# Shaping a minibinder against L-rhamnose mutarotase

The starting design is a 73-residue minibinder that lays two helices against L-rhamnose mutarotase from Gammaproteobacteria. Every structure and binding outcome here comes from computation, with nothing measured.

Target: MQQHVLMIDLVDDETMIGEYVAWHASGAVPASVISSIRDSGITAMNIYRVANRLAMVIEVTDDFSFKSKAVSDREDPDVVAWEALMARFQRPLPCAEPGEKWVIGELIFNLTATS

Starting design: NKSIFSLEELLEMKAIFSDLGHILFRMYQKFKKENGSDGDDAQLVSEMARIVVPMQDIADEEIKEAEKEEKNQ

Here is the predicted structure of the unmutated complex.
Amino acid sequence: MQQHVLMIDLVDDETMIGEYVAWHASGAVPASVISSIRDSGITAMNIYRVANRLAMVIEVTDDFSFKSKAVSDREDPDVVAWEALMARFQRPLPCAEPGEKWVIGELIFNLTATS
Amino acid sequence: NKSIFSLEELLEMKAIFSDLGHILFRMYQKFKKENGSDGDDAQLVSEMARIVVPMQDIADEEIKEAEKEEKNQ
């Protein structure tokens, strides 16, 4: 199992932030999107918010690939529709590459590492 | 770094594409529920969404560049 942290901002508007949060309430995320996440090898996902900034913490299987997930997502009509909605609320970070939404955080410190 | 669009035009494009993305999501959910994800209506809406998402990305990138240019002014 591996852990990743990804970050993105929301449009800095109270109404937009509130709507984004509502779309992630229990039952609001389409079941097909949930299944797509699980089928990709993501075994846990938590999204945390401070003001308009988001951090997503995921745990993944050893065979998980961001590249494979990106390809699969692009071919999945359920995910494409969800992403079309989500883009309304998202403000890519200044450091994001063109087309990059959630930016993968670099691990810079691990308290328990032996290296 | 140079856009052929003004920042005002880019912000308008982003707003329109965002509203369209919301409508396409709702249409997709309804058509999928009625006729399944393989139905012609759901597939057509999905194809439209595949275009809208990259257009949102282009607008976002050009807005970032335009705002950087204004900051330097």
């Amino acid at each position: 199992m591996q852990q990743h942290v990804l970050m993105i901002d929301l449009v800095d508007d109270e109404t937009m932030i509130g709507e984004y949060v509502a779309w992630h309430a229990s039952g609001a995320v389409p079941a097909s999107v949930i299944s797509s996440i699980r089928d990709s090898g993501i075994t846990a996902m938590n999204i945390y918010r401070v003001a308009n900034r988001l951090a997503m913490v995921i745990e993944v299987t050893d065979d998980f690939s961001f590249k494979s997930k990106a390809v699969s997502d692009r071919e999945d009509p359920d995910v494409v529709a969800w992403e079309a909605l989500m883009a309304r609320f998202q403000r890519p970070l200044p450091c994001a590459e063109p087309g990059e939404k959630w930016v993968i955080g670099e691990l810079i410190f691990n308290l328990t590492a032996t290296s | 770094n140079k856009s052929i669009f003004s920042l005002e035009e880019l912000l308008e494009m982003k707003a329109i594409f965002s509203d369209l993305g919301h409508i396409l999501f709702r249409m997709y959910q309804k058509f999928k529920k009625e006729n399944g994800s393989d139905g012609d209506d759901a597939q057509l809406v999905s194809e439209m969404a595949r275009i809208v998402v990259p257009m949102q990305d282009i607008a976002d990138e050009e807005i970032k560049e335009a705002e950087k240019e204004e900051k330097n002014q």

The binder's first helix rests on the target's Trp23, Pro30 and the helical stretch from Pro77 to Arg88. Its second helix follows that stretch and continues to the target loop running from Pro92 to Lys101. Each mutant is made from the running best and compared with it. Edited residues are always the binder's, and the partners they touch are the target's.

## 1. Position 43

Gln43, in the second helix, has no lasting contact with the target. What does phenylalanine in place of Gln43 do?

Prediction: Binding is essentially unchanged, and the starting design stays. The ring finds no steady partner either, so it probably buries nothing useful.

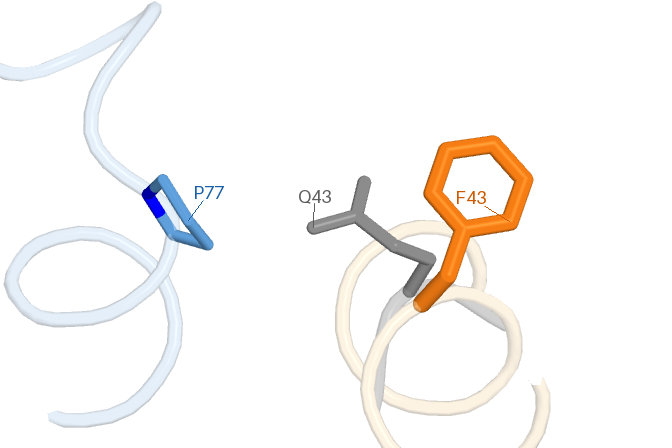
Phenylalanine in place of Gln43 near target Pro77, with the old side chain gray, the new one orange and the target blue. Throughout, dashed lines are the polar contacts of just the one model drawn; some don't hold up in repeat predictions, and the text doesn't count them.

## 2. Position 21

Gly21, in the first helix, only grazes the target's Ala84 and Leu85. How does leucine in place of Gly21 fare?

Prediction: The edit is predicted to weaken binding greatly and is dropped. No reliable complex emerges. Glycine has no side chain and probably lets the helices approach more closely than leucine allows.

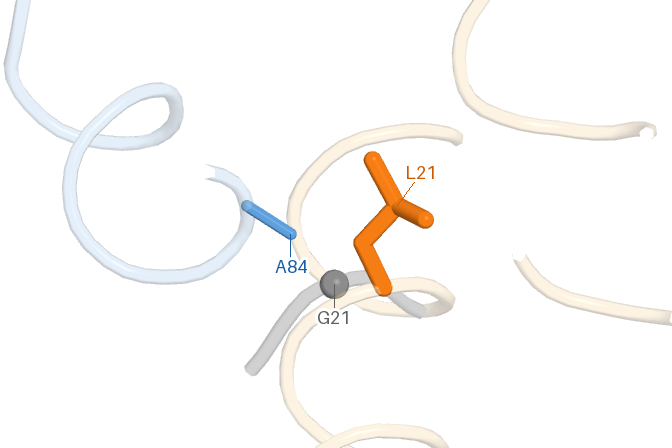
Leucine in place of Gly21, with target Ala84.

## 3. Position 32

Lys32, in the first helix, hydrogen-bonds to target Ser32 and forms a salt bridge with Asp78. What follows from histidine in place of Lys32?

Prediction: Predicted affinity is far lower, and lysine stays. The mutant's placement is uncertain. Histidine is shorter and mostly neutral, so it likely cannot replace the charge pairing.

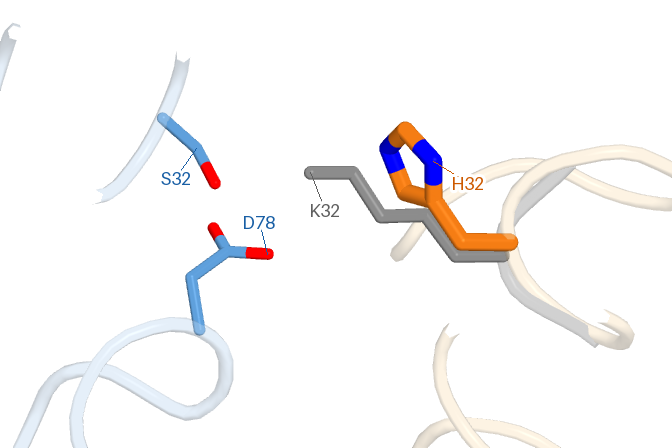
Histidine in place of Lys32, overlaid on the earlier pose, with target Ser32 and Asp78.

## 4. Position 49

Ala49, in the second helix, lightly brushes target Val80 and Ala84. What comes of methionine in place of Ala49?

Prediction: The predicted effect is neutral, so alanine remains. Methionine settles against Val80 and Ala81, but the added contact brings no evident gain.

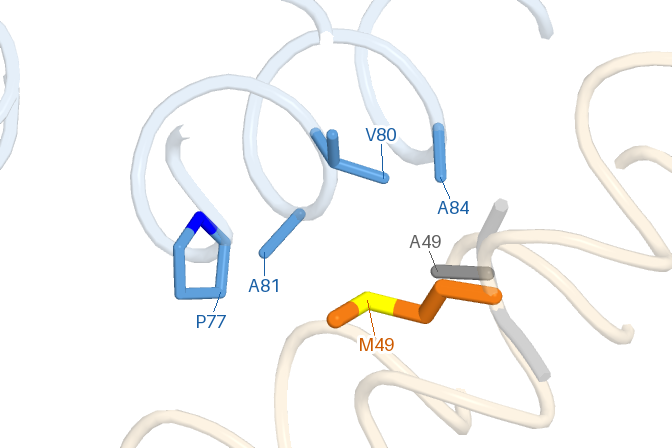
Methionine in place of Ala49, with target Pro77, Val80, Ala81 and Ala84.

## 5. Positions 46 and 53

In the second helix, Ser46 skims target Pro77 and Val80, while Val53 rests on Ala84. What happens with tryptophan in place of Ser46 and isoleucine in place of Val53?

Prediction: Together they are predicted to weaken binding sharply, and neither is kept. The model gives no dependable pose. Tryptophan may crowd the target helix, but this mutant cannot separate the edits.

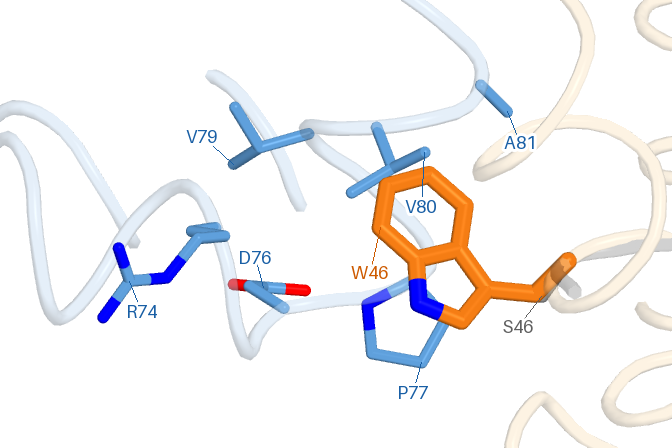
Tryptophan in place of Ser46, overlaid on the earlier pose, with target residues including Pro77 and Val80.

## 6. Position 60

Asp60, in the second helix, lies against Pro92 in the target loop. How does tyrosine in place of Asp60 compare?

Prediction: Predicted affinity is lower, so the edit is discarded. Tyrosine touches Arg91 and Pro92 and hydrogen-bonds to the Pro92 backbone. These extra contacts leave the loss unexplained.

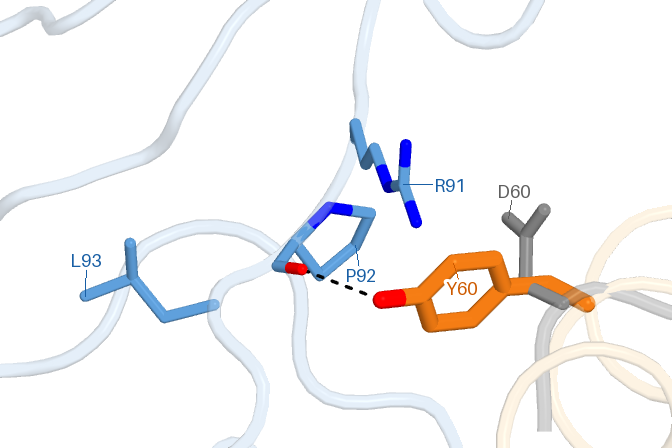
Tyrosine in place of Asp60, with target Arg91, Pro92 and Leu93.

## 7. Positions 21 and 28

Gly21 sits just off target Ala84 and Leu85. Tyr28, also in the first helix, covers Pro77, Asp78 and Ala81 and hydrogen-bonds to Asp78. What about asparagine in place of Gly21 and phenylalanine in place of Tyr28?

Prediction: The predicted effect is strongly negative, and both are dropped. No trustworthy arrangement appears. Asparagine may crowd the gap, as leucine seems to, and phenylalanine lacks the bonding hydroxyl. Either could be responsible.

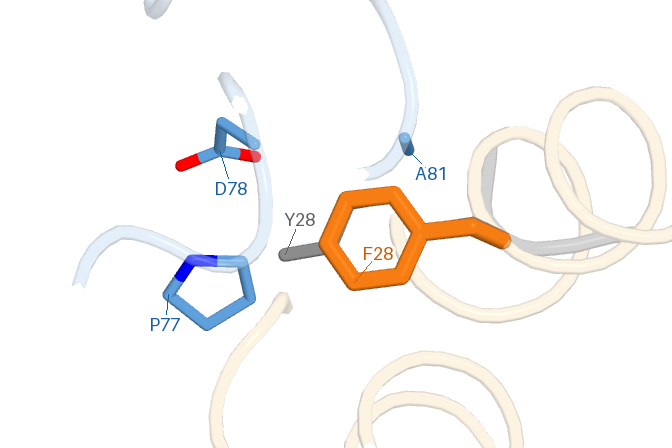
Phenylalanine in place of Tyr28, overlaid on the earlier pose, with target Pro77, Asp78 and Ala81.

## 8. Position 29

Gln29, in the first helix, makes only glancing contact with target Pro30. What does tyrosine in place of Gln29 bring?

Prediction: It is predicted to strengthen binding, and this mutant becomes the running best. The ring lies against Pro30, Asp78 and Ala81, and the residue hydrogen-bonds to Ser32 and the Asp78 backbone. Filling this partly polar site likely outweighs the bond that binder Lys32 loses to Ser32 in this model.

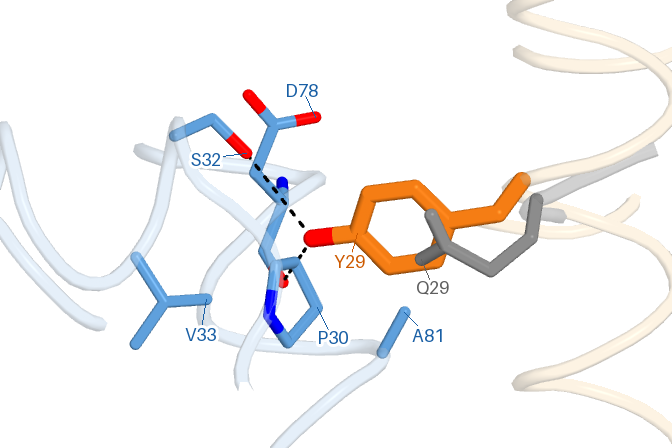
Tyrosine in place of Gln29, with target Pro30, Ser32, Val33, Asp78 and Ala81.

## 9. Positions 53 and 60

Val53 leans on target Ala84, and Asp60 on Pro92. What results from isoleucine in place of Val53 and asparagine in place of Asp60?

Prediction: Predicted affinity is higher, and both edits enter the running best. Isoleucine spans Val80, Glu83 and Ala84, while asparagine keeps the Pro92 contact. Binder Lys14 also gains a hydrogen bond to the target's Gln90 backbone. Broader packing or the removed charge may help, but neither edit is isolated. Isoleucine's presence here points suspicion in mutant 5 toward the tryptophan.

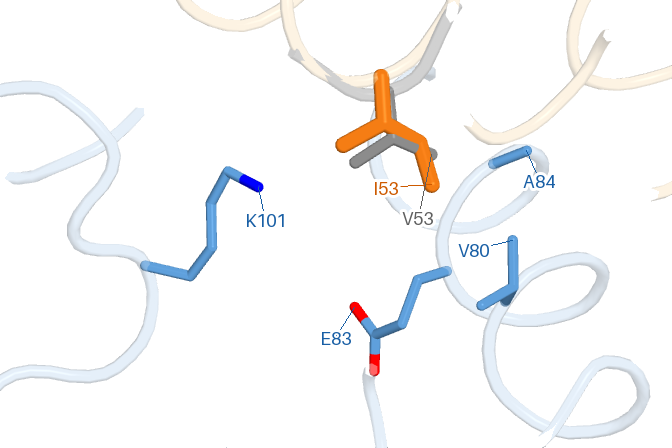
Isoleucine in place of Val53, with target Val80, Glu83, Ala84 and Lys101.

## 10. Positions 19 and 46

Asp19, in the first helix, forms a salt bridge with target Arg88, and Ser46 grazes Pro77 and Val80. What do glutamate in place of Asp19 and leucine in place of Ser46 do?

Prediction: The pair is predicted to weaken binding severely and is set aside. The docking is unresolved. Glutamate keeps the charge but could misalign the bridge, and leucine may be too bulky.

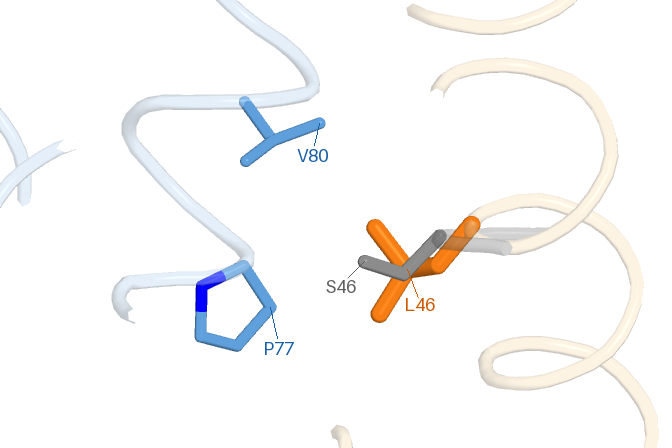
Leucine in place of Ser46, with target Pro77 and Val80.

## 11. Position 22

His22, in the first helix, presses on target Leu85. How does valine in place of His22 turn out?

Prediction: The predicted effect is positive, and valine joins the running best. It touches the same Leu85. A compact, nonpolar side chain probably suits that greasy neighbour better than a polar ring.

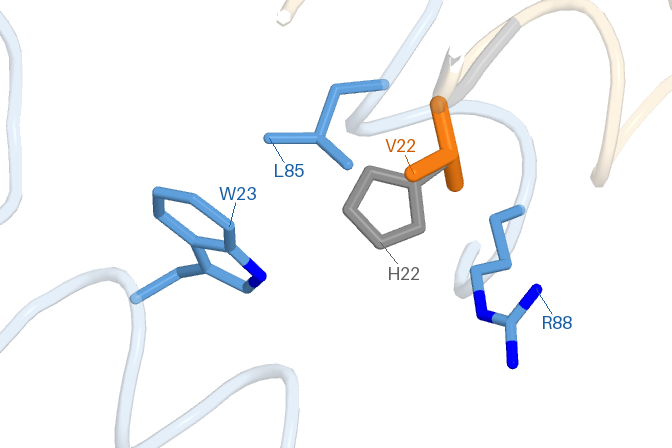
Valine in place of His22, with target Trp23, Leu85 and Arg88.

## 12. Position 25

Phe25, in the first helix, nestles among target Trp23, Pro30, Ala81, Trp82 and Leu85. What is the effect of valine in place of Phe25?

Prediction: Predicted affinity is much lower, so phenylalanine stays. The mutant finds no convincing pose. Valine is hydrophobic but probably too short to fill this pocket.

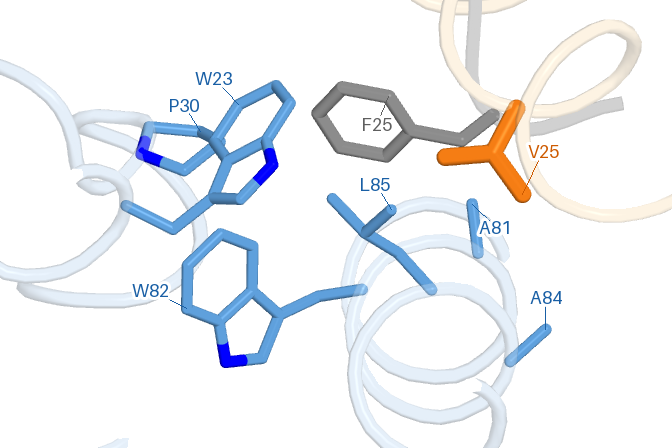
Valine in place of Phe25, with target residues including Trp23, Pro30, Trp82 and Leu85.

## 13. Positions 50 and 61

In the second helix, Arg50 hydrogen-bonds to the target's Arg74 backbone and touches Val80, while Glu61 rests on Pro98. What follows from glutamate in place of Arg50 and leucine in place of Glu61?

Prediction: These edits are predicted to weaken binding and are not kept. The Val80 and Pro98 contacts survive, but the Arg74 bond disappears, as does binder Gln56's bond to target Ala84. Glutamate cannot donate to a backbone carbonyl, which may matter, though leucine could share the blame.

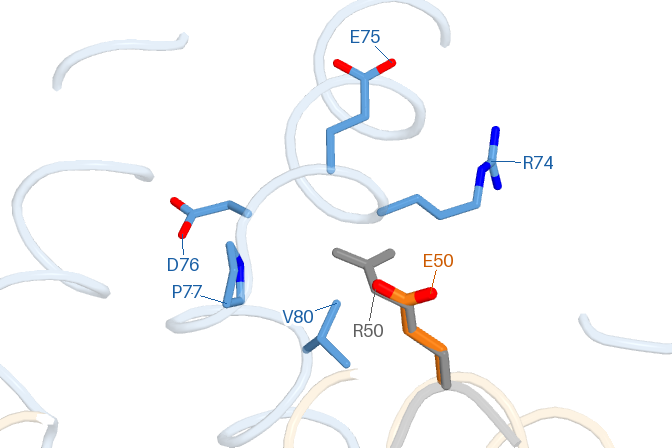
Glutamate in place of Arg50, with target Arg74, Glu75, Asp76, Pro77 and Val80.

## 14. Position 11

Leu11, in the first helix, has no persistent target partner. What does phenylalanine in place of Leu11 do?

Prediction: Predicted affinity holds level, and leucine remains. Phenylalanine also stays clear of the target, which likely explains the indifference.

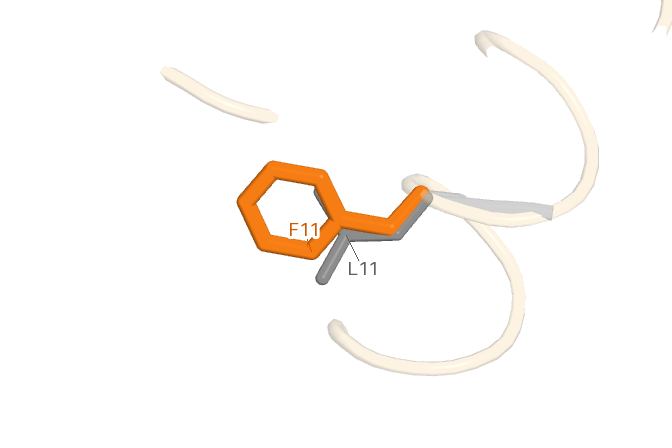
Phenylalanine in place of Leu11, with no target residue near enough to draw.

## 15. Position 56

Gln56, in the second helix, touches target Ala87 and hydrogen-bonds to the Ala84 backbone. How does methionine in place of Gln56 fare?

Prediction: The predicted effect is negligible, so glutamine stays. Methionine keeps the Ala87 contact without the hydrogen bond. That bond may be dispensable, or offset by new packing of binder Val22 and Ile53 on target Arg88 and Glu83, respectively.

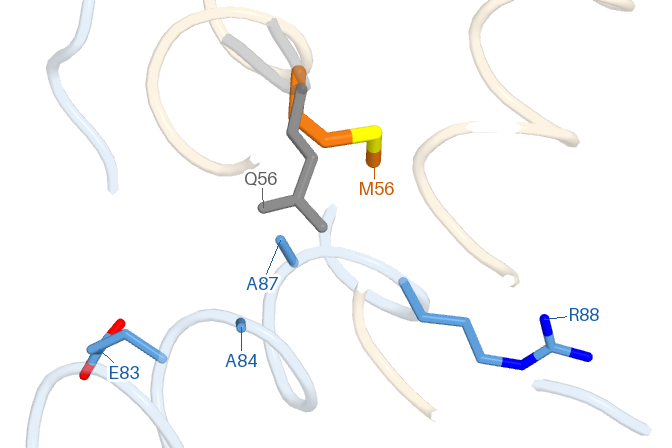
Methionine in place of Gln56, with target Glu83, Ala84, Ala87 and Arg88.

## 16. Positions 14 and 46

Lys14, in the first helix, hydrogen-bonds to the backbone of target Ala87 and Gln90, and Ser46 skims Pro77 and Val80. What comes of isoleucine in place of Lys14 and threonine in place of Ser46?

Prediction: Predicted affinity is far lower, and both are discarded. No credible complex forms in the model. Isoleucine cannot make lysine's bonds, and even threonine may crowd position 46. Every Ser46 mutant carries a second edit, so crowding remains an inference.

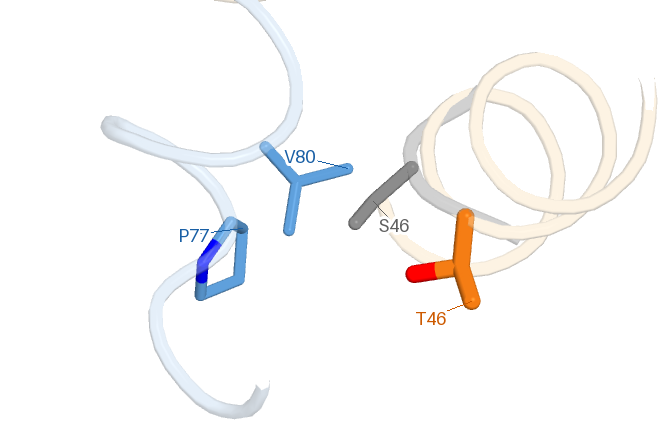
Threonine in place of Ser46, overlaid on the earlier pose, with target Pro77 and Val80.

## 17. Position 61

Glu61 lies against Pro98 in the target loop. What happens with arginine in place of Glu61?

Prediction: The predicted effect is negative, and glutamate remains. Arginine holds no steady contact, and binder Lys14 and Gln56 each lose a bond to the target backbone. Both replacements at 61 remove a negative charge, which might suit a loop carrying Lys101, though no salt bridge from Glu61 appears.

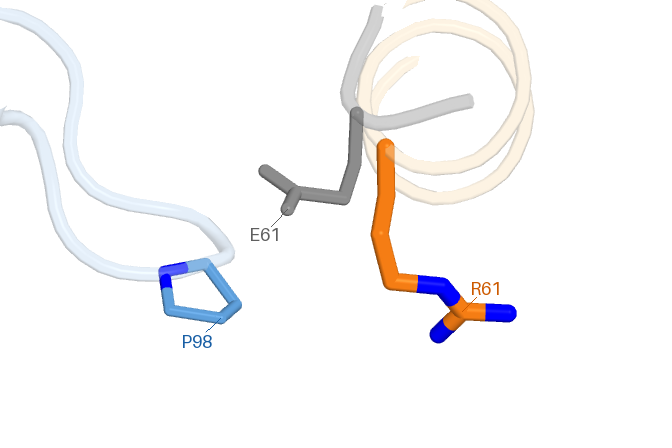
Arginine in place of Glu61, with target Pro98.

## 18. Positions 25 and 64

Phe25 occupies the pocket around target Trp23 and Trp82. Lys64, in the second helix, touches Pro94 and hydrogen-bonds to the Ala96 backbone. What about tyrosine in place of Phe25 and asparagine in place of Lys64?

Prediction: The combination is predicted to weaken binding, so the running best stands. Tyrosine keeps the pocket contacts, but asparagine trades lysine's for a bond to the Pro92 backbone. Binder Tyr29 and Lys32 both lose their bonds to target Ser32. A hydroxyl in a greasy pocket or the shorter reach at 64 could be the cause.

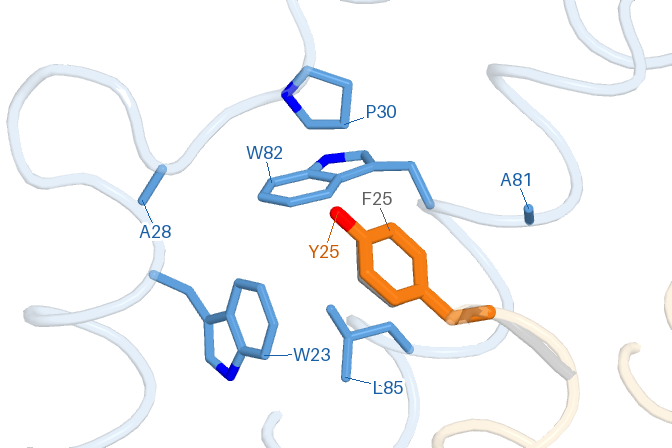
Tyrosine in place of Phe25, with target residues including Trp23, Pro30, Trp82 and Leu85.

## What the target asks of a binder

The overall best is mutant 11, carrying Val22, Tyr29, Ile53 and Asn60. Its modelled interface is confident, and its predicted affinity is far higher than the starting design's.

Final design: NKSIFSLEELLEMKAIFSDLGVILFRMYYKFKKENGSDGDDAQLVSEMARIVIPMQDIANEEIKEAEKEEKNQ

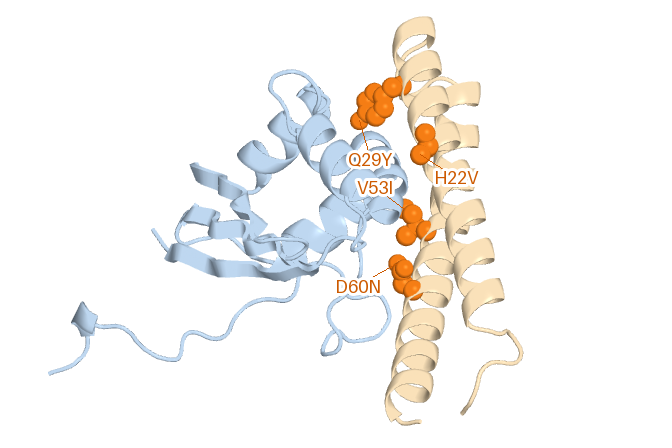
The final complex, target pale blue and binder pale orange, with side chains that differ from the start as orange spheres.

On the binder's first helix, the predictions favor phenylalanine at 25 for the pocket around target Trp23 and Trp82, and a compact hydrophobe at 22 against Leu85. They favor tyrosine at 29 and lysine at 32 for the target's Ser32 and Asp78. Binder Tyr28, Asp19 and Lys14 supply further polar links, though none is tested alone.

On the second helix, they favor Ile53 together with Asn60, while retaining Arg50, Glu61 and Lys64. Binder Asp57 pairs with target Lys101 but is never varied.

The predictions argue against bulk at binder position 21 and probably 46, a small side chain at 25, histidine at 32, tyrosine at 60 and arginine at 61. Larger hydrophobes at 11, 43 and 49, or methionine at 56, bring no predicted gain.